# Side-chain changes in a minibinder against an HTH deoR-type domain-containing protein

The target is an HTH deoR-type domain-containing protein from Niabella ginsenosidivorans.

Target sequence: MQKFNFMIRHLFKEERRMIILDELKTKKRVVNKELADFLQVSCNTIRQDIKDLARVNRLTIVHGGALPIEPNSVR

Starting binder sequence: SEEEETALTEEDKELIDRIAELLLQRREQIETKAKSAEEAERGRKEYIDSLKKFFRIIKMKKKERLEALKELAAEVERQLAQ

Co-folded model of the target and the binder:
């Protein structure tokens, strides 16, 4: 089990972020605690992932989670 | 308690480690064998779906989980053999 948690954190990092974006696209929002539980990592790990994705404009941070980047709908 | 119903057995842990290893091999295969962007994308989609299954199965109750782990291991093995 320790080997599994280590592998998940370090070996599937890119995949974890792809899953976060896929969940966001499908569900229109994500919640940090639910992602952490689902992906078997700490909430701090999820917060870092979300911060990194926001830094490259792949999502918008909100309280306890994230929303998709929405294109301008109307000017 | 429900926490005891979800506790990992030694057999579960062995399969989880095996599946993690198989998924790493699948990732490497996709990165090194894909001959087109379309083939790589198809492989990555299948791989991400297998990862999602993996995370869901780990949270299942003990009895249901073992059989699901065996099925996922076989599924990833078939992906590798293609």
């Amino acid at each position: 089990m320790q080997k599994f948690n280590f592998m998940i954190r370090h070996l599937f990092k890119e995949e974890r972020r792809m899953i976060i974006l896929d969940e966001l696209k499908t569900k229109k929002r994500v919640v940090n605690k639910e992602l952490a539980d689902f992906l078997q990592v700490s909430c701090n790990t999820i917060r870092q992932d979300i911060k990194d994705l926001a830094r490259v404009n792949r999502l918008t941070i909100v309280h306890g989670g994230a929303l998709p980047i929405e294109p301008n709908s109307v000017r | 308690s429900e926490e005891e119903e979800t506790a990992l057995t030694e057999e579960d842990k062995e399969l989880i480690d095996r599946i993690a290893e198989l998924l790493l091999q699948r990732r490497e295969q996709i990165e090194t064998k894909a001959k087109s962007a379309e083939e790589a994308e198809r492989g990555r989609k299948e791989y991400i779906d297998s990862l999602k299954k993996f995370f869901r199965i780990i949270k299942m109750k003990k009895k249901e989980r073992l059989e699901a782990l065996k099925e996922l291991a076989a599924e990833v093995e078939r992906q590798l053999a293609q």

All structures and binding outcomes described here are computed, and none is measured.

## Trial 1: Lys13Tyr, Ile16Leu, Leu24Glu, Phe54Glu

In binder helix 2, Lys13 grazes target Met1, Ile16 contacts target Phe4 and Leu24 rests on target Met7. Binder Phe54, in helix 3, also meets Phe4. With all four changed, predicted binding is about the same, and the starting design remains the incumbent, the best so far. The binder shifts, Tyr13 brushes target Asn5, and the other new residues make no lasting contact. The lost contacts seem to contribute little in the starting pose.

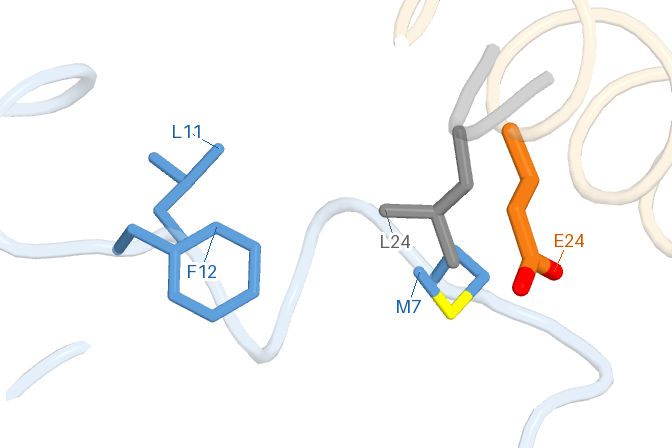
Leu24Glu is shown with the old side chain in gray, the new one in orange and target Met7, Leu11 and Phe12 in blue. These views use one predicted model apiece and draw its polar contacts as dashes; only those that persist from model to model count as bonds in the text.

## Trial 2: Ala20Arg, Lys52Tyr, Phe55Glu

Binder Ala20, in helix 2, lies against target Met7. In helix 3, Lys52 contacts target Ile19 and forms salt bridges with Asp22 and Glu23, while Phe55 covers target Ile8, Ile19, Phe38 and Leu39. The combination is predicted to be very harmful. The variant cannot be placed reliably, plausibly because it removes salt bridges and brings charges to nonpolar surfaces.

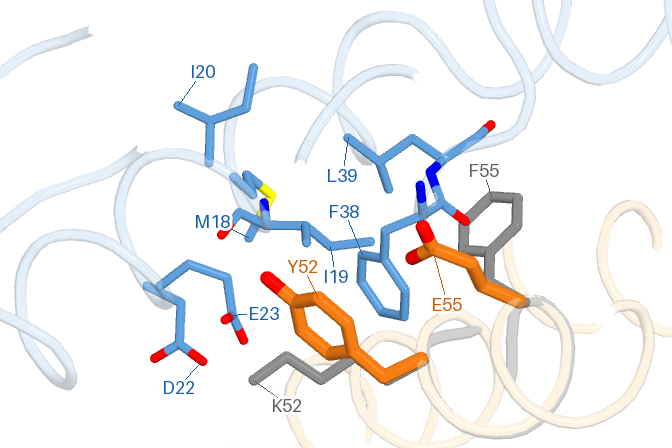
Phe55Glu and Lys52Tyr are overlaid on the incumbent's pose, near target Ile19, Asp22, Glu23 and Phe38.

## Trial 3: Phe55Leu

Leucine replaces the binder ring that covers the target's hydrophobic patch around Phe38. The change is predicted to be harmless but brings no gain, so the incumbent stays. Leu55 contacts target Phe4 and Phe38, and binder Arg56 gains a salt bridge to target Glu23. An aromatic ring appears unnecessary here.

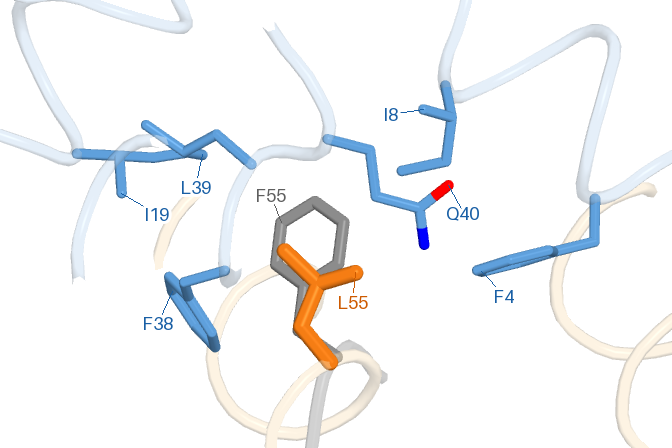
Phe55Leu is shown with target Phe4, Ile8, Ile19 and Phe38.

## Trial 4: Lys13Phe, Ile48Tyr, Lys59Arg

Binder Lys13 grazes target Met1, and Ile48, in helix 3, contacts target Glu15 and Met18. Binder loop residue Lys59 lies against target Phe38 and holds Asp37 through a salt bridge and a backbone hydrogen bond. Predicted binding is weaker after these changes. No reliable pose emerges, so contacts cannot identify the cause.

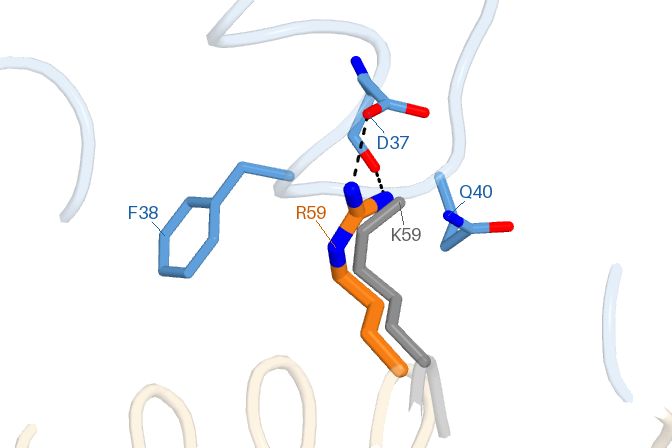
Lys59Arg is shown with target Asp37, Phe38 and Gln40.

## Trial 5: Leu24Phe

Binder Leu24, resting on target Met7, becomes a larger aromatic residue. Predicted binding is essentially unchanged, and leucine is retained. Phe24 finds no steady partner, again suggesting that this contact is dispensable in the starting pose.

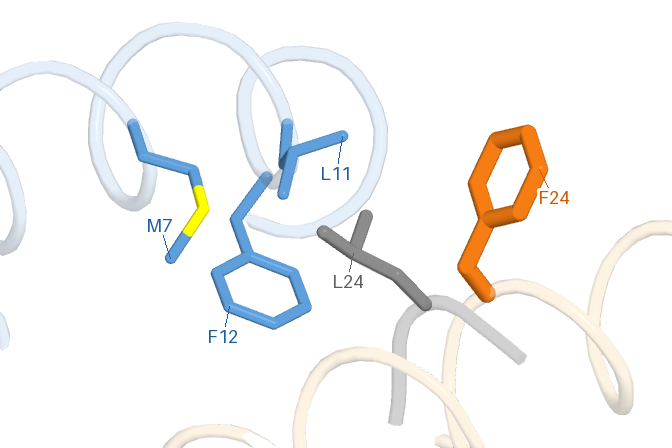
Leu24Phe is shown with target Met7, Leu11 and Phe12.

## Trial 6: Phe55Val

A small, branched valine replaces binder Phe55, which spans target Ile8, Ile19, Phe38 and Leu39. Predicted binding is stronger, and this variant becomes the incumbent. Val55 keeps only Phe38 and the binder shifts. Its Asp17, Tyr47 and Ile48 now reach target Phe4, Met18 and Asp22, respectively, while some other contacts lapse. A smaller nonpolar side chain may let the helices settle more favorably.

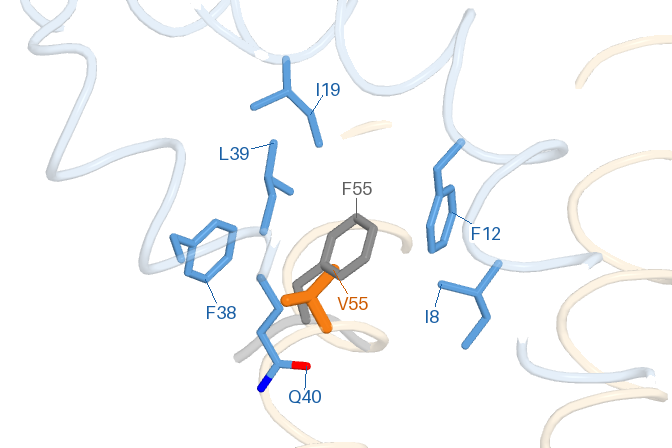
Phe55Val is shown with target Ile8, Ile19, Phe38 and Leu39.

## Trial 7: Ala20Tyr, Leu51Phe, Arg56Tyr, Ile58Leu

Binder Ala20 now only brushes target Met7 and Leu11. In helix 3, Leu51 contacts target Glu15, Arg56 contacts target Phe38 and Ile58 grazes target Ile8. Together the changes are predicted to be harmful and are discarded. Tyr20 packs against target Met7 and Leu11, Phe51 against Phe12, Glu15 and Ile19, and Leu58 against Phe4. However, Tyr56 has no steady partner and binder Asp17 leaves target Phe4. The contacts do not clearly explain the decline.

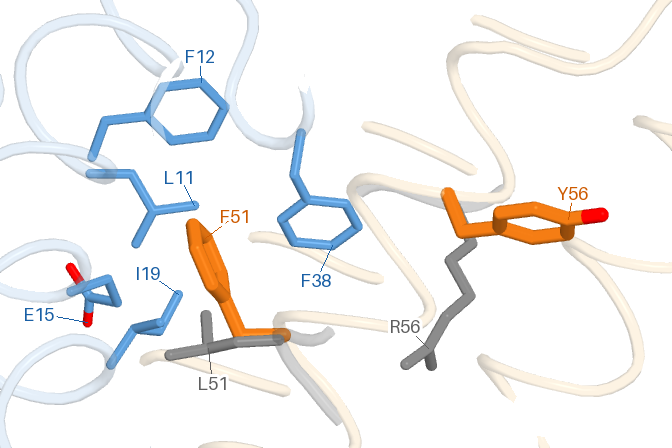
Leu51Phe and Arg56Tyr are shown with target Phe12, Glu15, Ile19 and Phe38.

## Trial 8: Leu51Phe, Arg56Ile, Lys59Pro

Binder Leu51 and Arg56 contact target Glu15 and Phe38, respectively. Binder Lys59 hydrogen-bonds to the backbone of Phe38 and touches target Gln40. Predicted binding is much stronger, and all three changes are carried forward. In a shifted pose, Phe51 sits among target Ile8, Phe12, Glu15 and Ile19, Ile56 keeps Phe38, and Pro59 makes only glancing contact. Binder Ile16 and Ala20 gain target Met7, and Asp17 forms a salt bridge with target Lys3. Fuller hydrophobic packing probably contributes, although this trial isolates no single change.

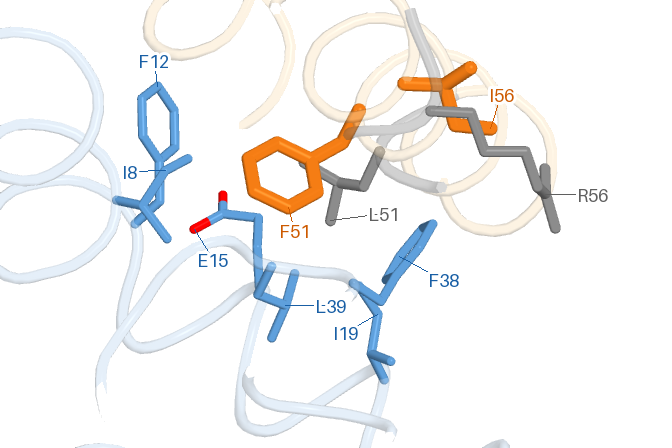
Leu51Phe and Arg56Ile are shown with target Ile8, Phe12, Glu15, Ile19 and Phe38.

## Trial 9: Arg44Lys, Ile48Met, Ile56Arg

Along binder helix 3, Arg44 grazes target Met18, Ile48 contacts target Glu15 and Met18, and Ile56 rests on target Phe38. This set is predicted to be very harmful. As the binder moves, Lys44 brushes target Glu14 and Met48 adds packing against it. Arg56 pairs with target Asp22 but approaches the positive Lys25. That repulsion, or losing the salt bridge from binder Asp17 to target Lys3, could contribute, but the contacts do not settle the cause.

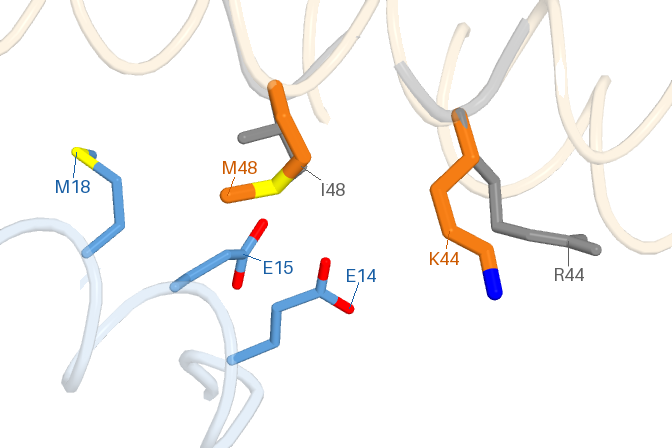
Ile48Met and Arg44Lys are shown near target Glu14, Glu15 and Met18, with the old binder overlaid on the new pose.

## Trial 10: Phe51Leu

Binder Phe51, lodged among target Ile8, Phe12, Glu15 and Ile19, reverts to leucine. Predicted binding is much weaker. Leu51 keeps only Glu15 and Ile19, and a shift pulls binder Ile16 off target Met7 and binder Phe54 off target Phe4. The ring appears to hold this incumbent in position.

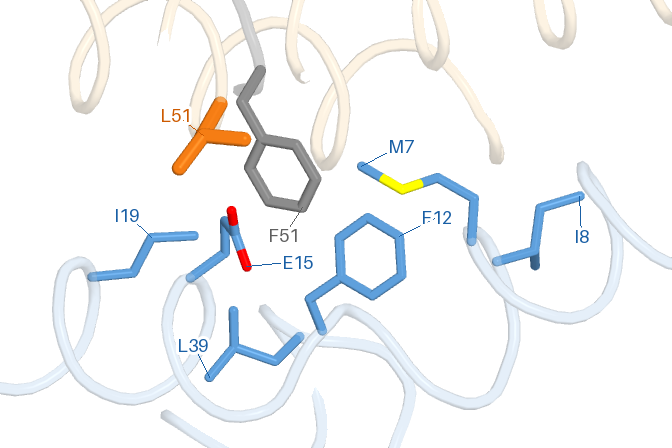
Phe51Leu is shown with target Ile8, Phe12, Glu15 and Ile19.

## Trial 11: Lys52Val

Binder Lys52 lies against target Ile19 and Phe38 and forms a salt bridge with Asp22. Substituting valine is predicted to be very harmful. No dependable pose remains, suggesting that this incumbent relies on a long, positive side chain reaching Asp22.

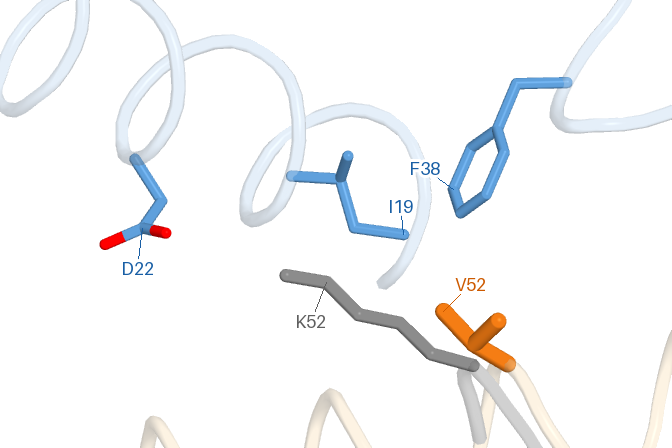
Lys52Val is shown with target Ile19, Asp22 and Phe38.

## Trial 12: Phe51Val

Valine replaces the binder ring that contacts target Ile8, Phe12, Glu15 and Ile19. The result is much weaker predicted binding. Val51 reaches only Glu15, and the binder shifts. New salt bridges from binder Glu41 and Lys45 to target Lys25 and Asp22 apparently cannot make up for the lost hydrophobic packing.

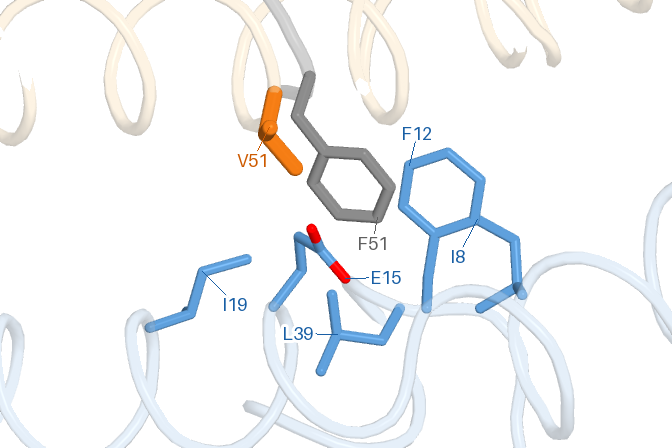
Phe51Val is shown with target Ile8, Phe12, Glu15 and Ile19.

## Trial 13: Ile48Met, Phe51Leu, Lys52Val, Ile56Arg

In binder helix 3, Ile48 contacts target Glu15 and Met18, Phe51 occupies the patch around target Phe12, Lys52 pairs with target Asp22, and Ile56 touches target Phe38. The combination is predicted to be helpful and becomes the incumbent.

The pose shifts. Met48 lies on target Glu14, Glu15 and Met18; Leu51 on Met7, Leu11, Glu15 and Ile19; and Val52 on Met18, Ile19 and Asp22. Binder Arg56 touches target Thr26 and forms a salt bridge with Asp22, while helix 2 gains contacts with target Met1 and Phe4.

Phe51Leu and Lys52Val are each predicted to be very harmful alone, as is trial 9, which includes the other two changes. Arg56 may take over the charge pairing from Lys52, freeing position 52 for nonpolar packing in a pose that suits Leu51.

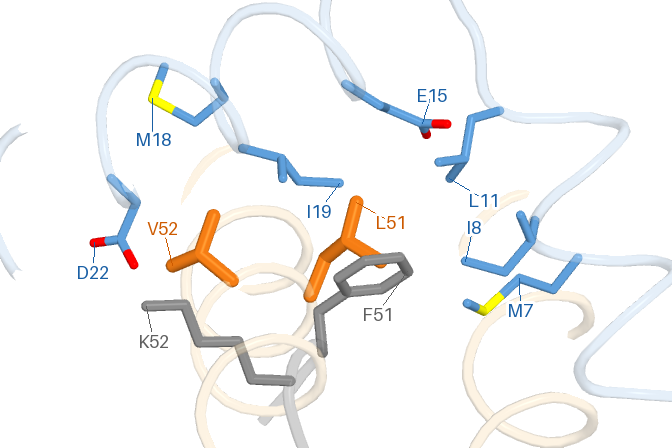
Phe51Leu and Lys52Val are shown with target Met7, Leu11, Glu15, Met18, Ile19 and Asp22.

## Trial 14: Lys13Leu, Ile16Tyr, Leu24Gln, Arg44Met

Binder Lys13 contacts target Met1, Ile16 contacts target Met1 and Phe4, and Leu24 covers target Phe6 and Met7. Binder Arg44 forms a salt bridge with target Glu15. With these replaced, predicted binding is much weaker. Leu13 and Gln24 keep the same partners, but Tyr16 loses Phe4, Met44 disengages, and binder Val52 leaves target Ile19. The missing salt bridge and poorer nonpolar packing may both matter.

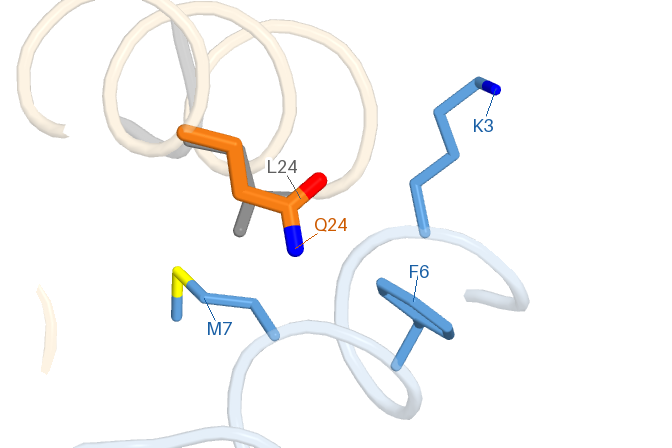
Leu24Gln is shown with target Lys3, Phe6 and Met7.

## Trial 15: Arg27Leu

Binder Arg27, in helix 2, hydrogen-bonds to the backbone of target His10, lies against Phe12 and forms a salt bridge with Glu15. Leucine here is predicted to be harmful. It only brushes Phe12, and the likely cost is the polar bonding that a shorter, uncharged side chain cannot supply.

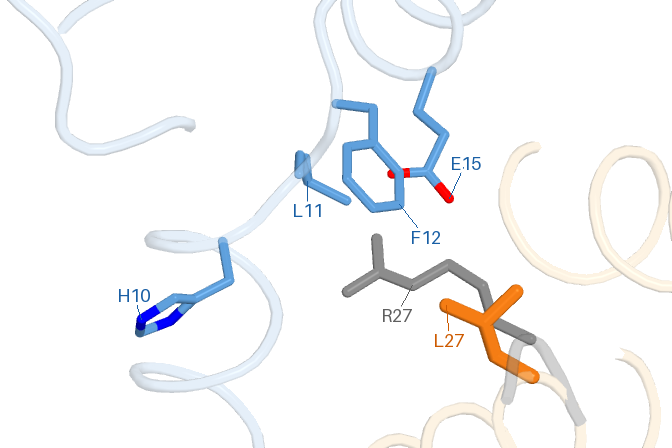
Arg27Leu is shown with target His10, Leu11, Phe12 and Glu15.

## Trial 16: Leu8Met

Binder Leu8 sits in a loop and grazes target Met1. Methionine is predicted to be harmless, though no better, and the incumbent stays. Binder Met8 makes no persistent contact, consistent with a peripheral position.

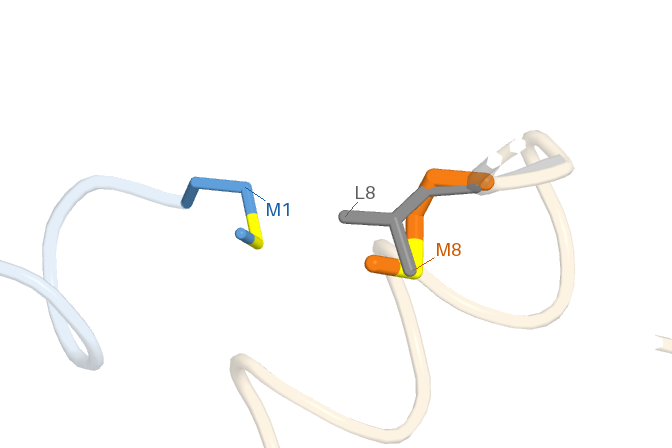
Leu8Met is shown with target Met1.

## The design with Ile48Met, Lys52Val, Phe55Val and Lys59Pro

The best design overall comes from trial 13, with a confidently modelled interface and much stronger predicted binding than the start. It descends from trials 6 and 8, although positions 51 and 56 return to their original residues.

Final binder sequence: SEEEETALTEEDKELIDRIAELLLQRREQIETKAKSAEEAERGRKEYMDSLVKFVRIIPMKKKERLEALKELAAEVERQLAQ

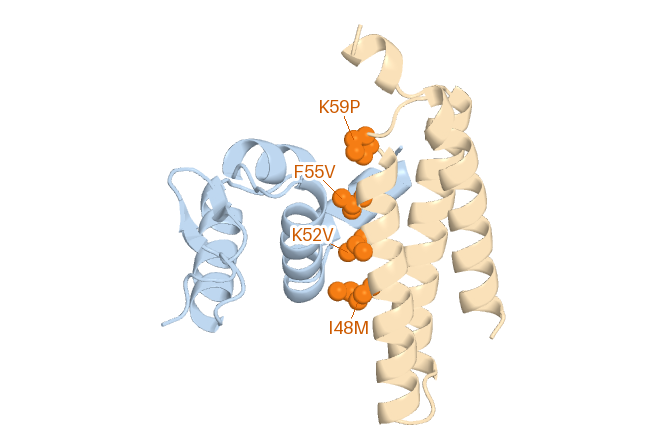
The final complex shows the target in pale blue, the binder in pale orange and the side chains that differ from the start as orange spheres.

## What the predictions favor

The predictions favor a hydrophobic face across two binder helices, bordered by charge pairs. In helix 2, Ile16, Ala20, Leu23 and Leu24 collectively cover target Met1, Phe4, Phe6 and Met7, while binder Asp17 hydrogen-bonds to the target's N-terminal backbone. In helix 3, Met48, Leu51 and Val52 pack around target Glu15, Met18 and Ile19, and binder Phe54 and Ile58 meet target Phe4. Many of these roles rest on modelled contacts rather than isolated changes.

Binder position 55 favors a small nonpolar residue beside target Phe38. Position 51 favors a larger one, phenylalanine or leucine depending on its neighbors. The target's acidic residues favor positive partners: binder Arg27 and Arg44 for Glu15, supported by a hydrogen bond from Tyr47, and binder Lys52 or Arg56 for Asp22.

The predictions argue against removing those partners without a substitute, shrinking position 51 to valine and, less certainly, introducing charge at positions 20 and 55. Because the binder can shift, helix 3 changes are best judged in combination.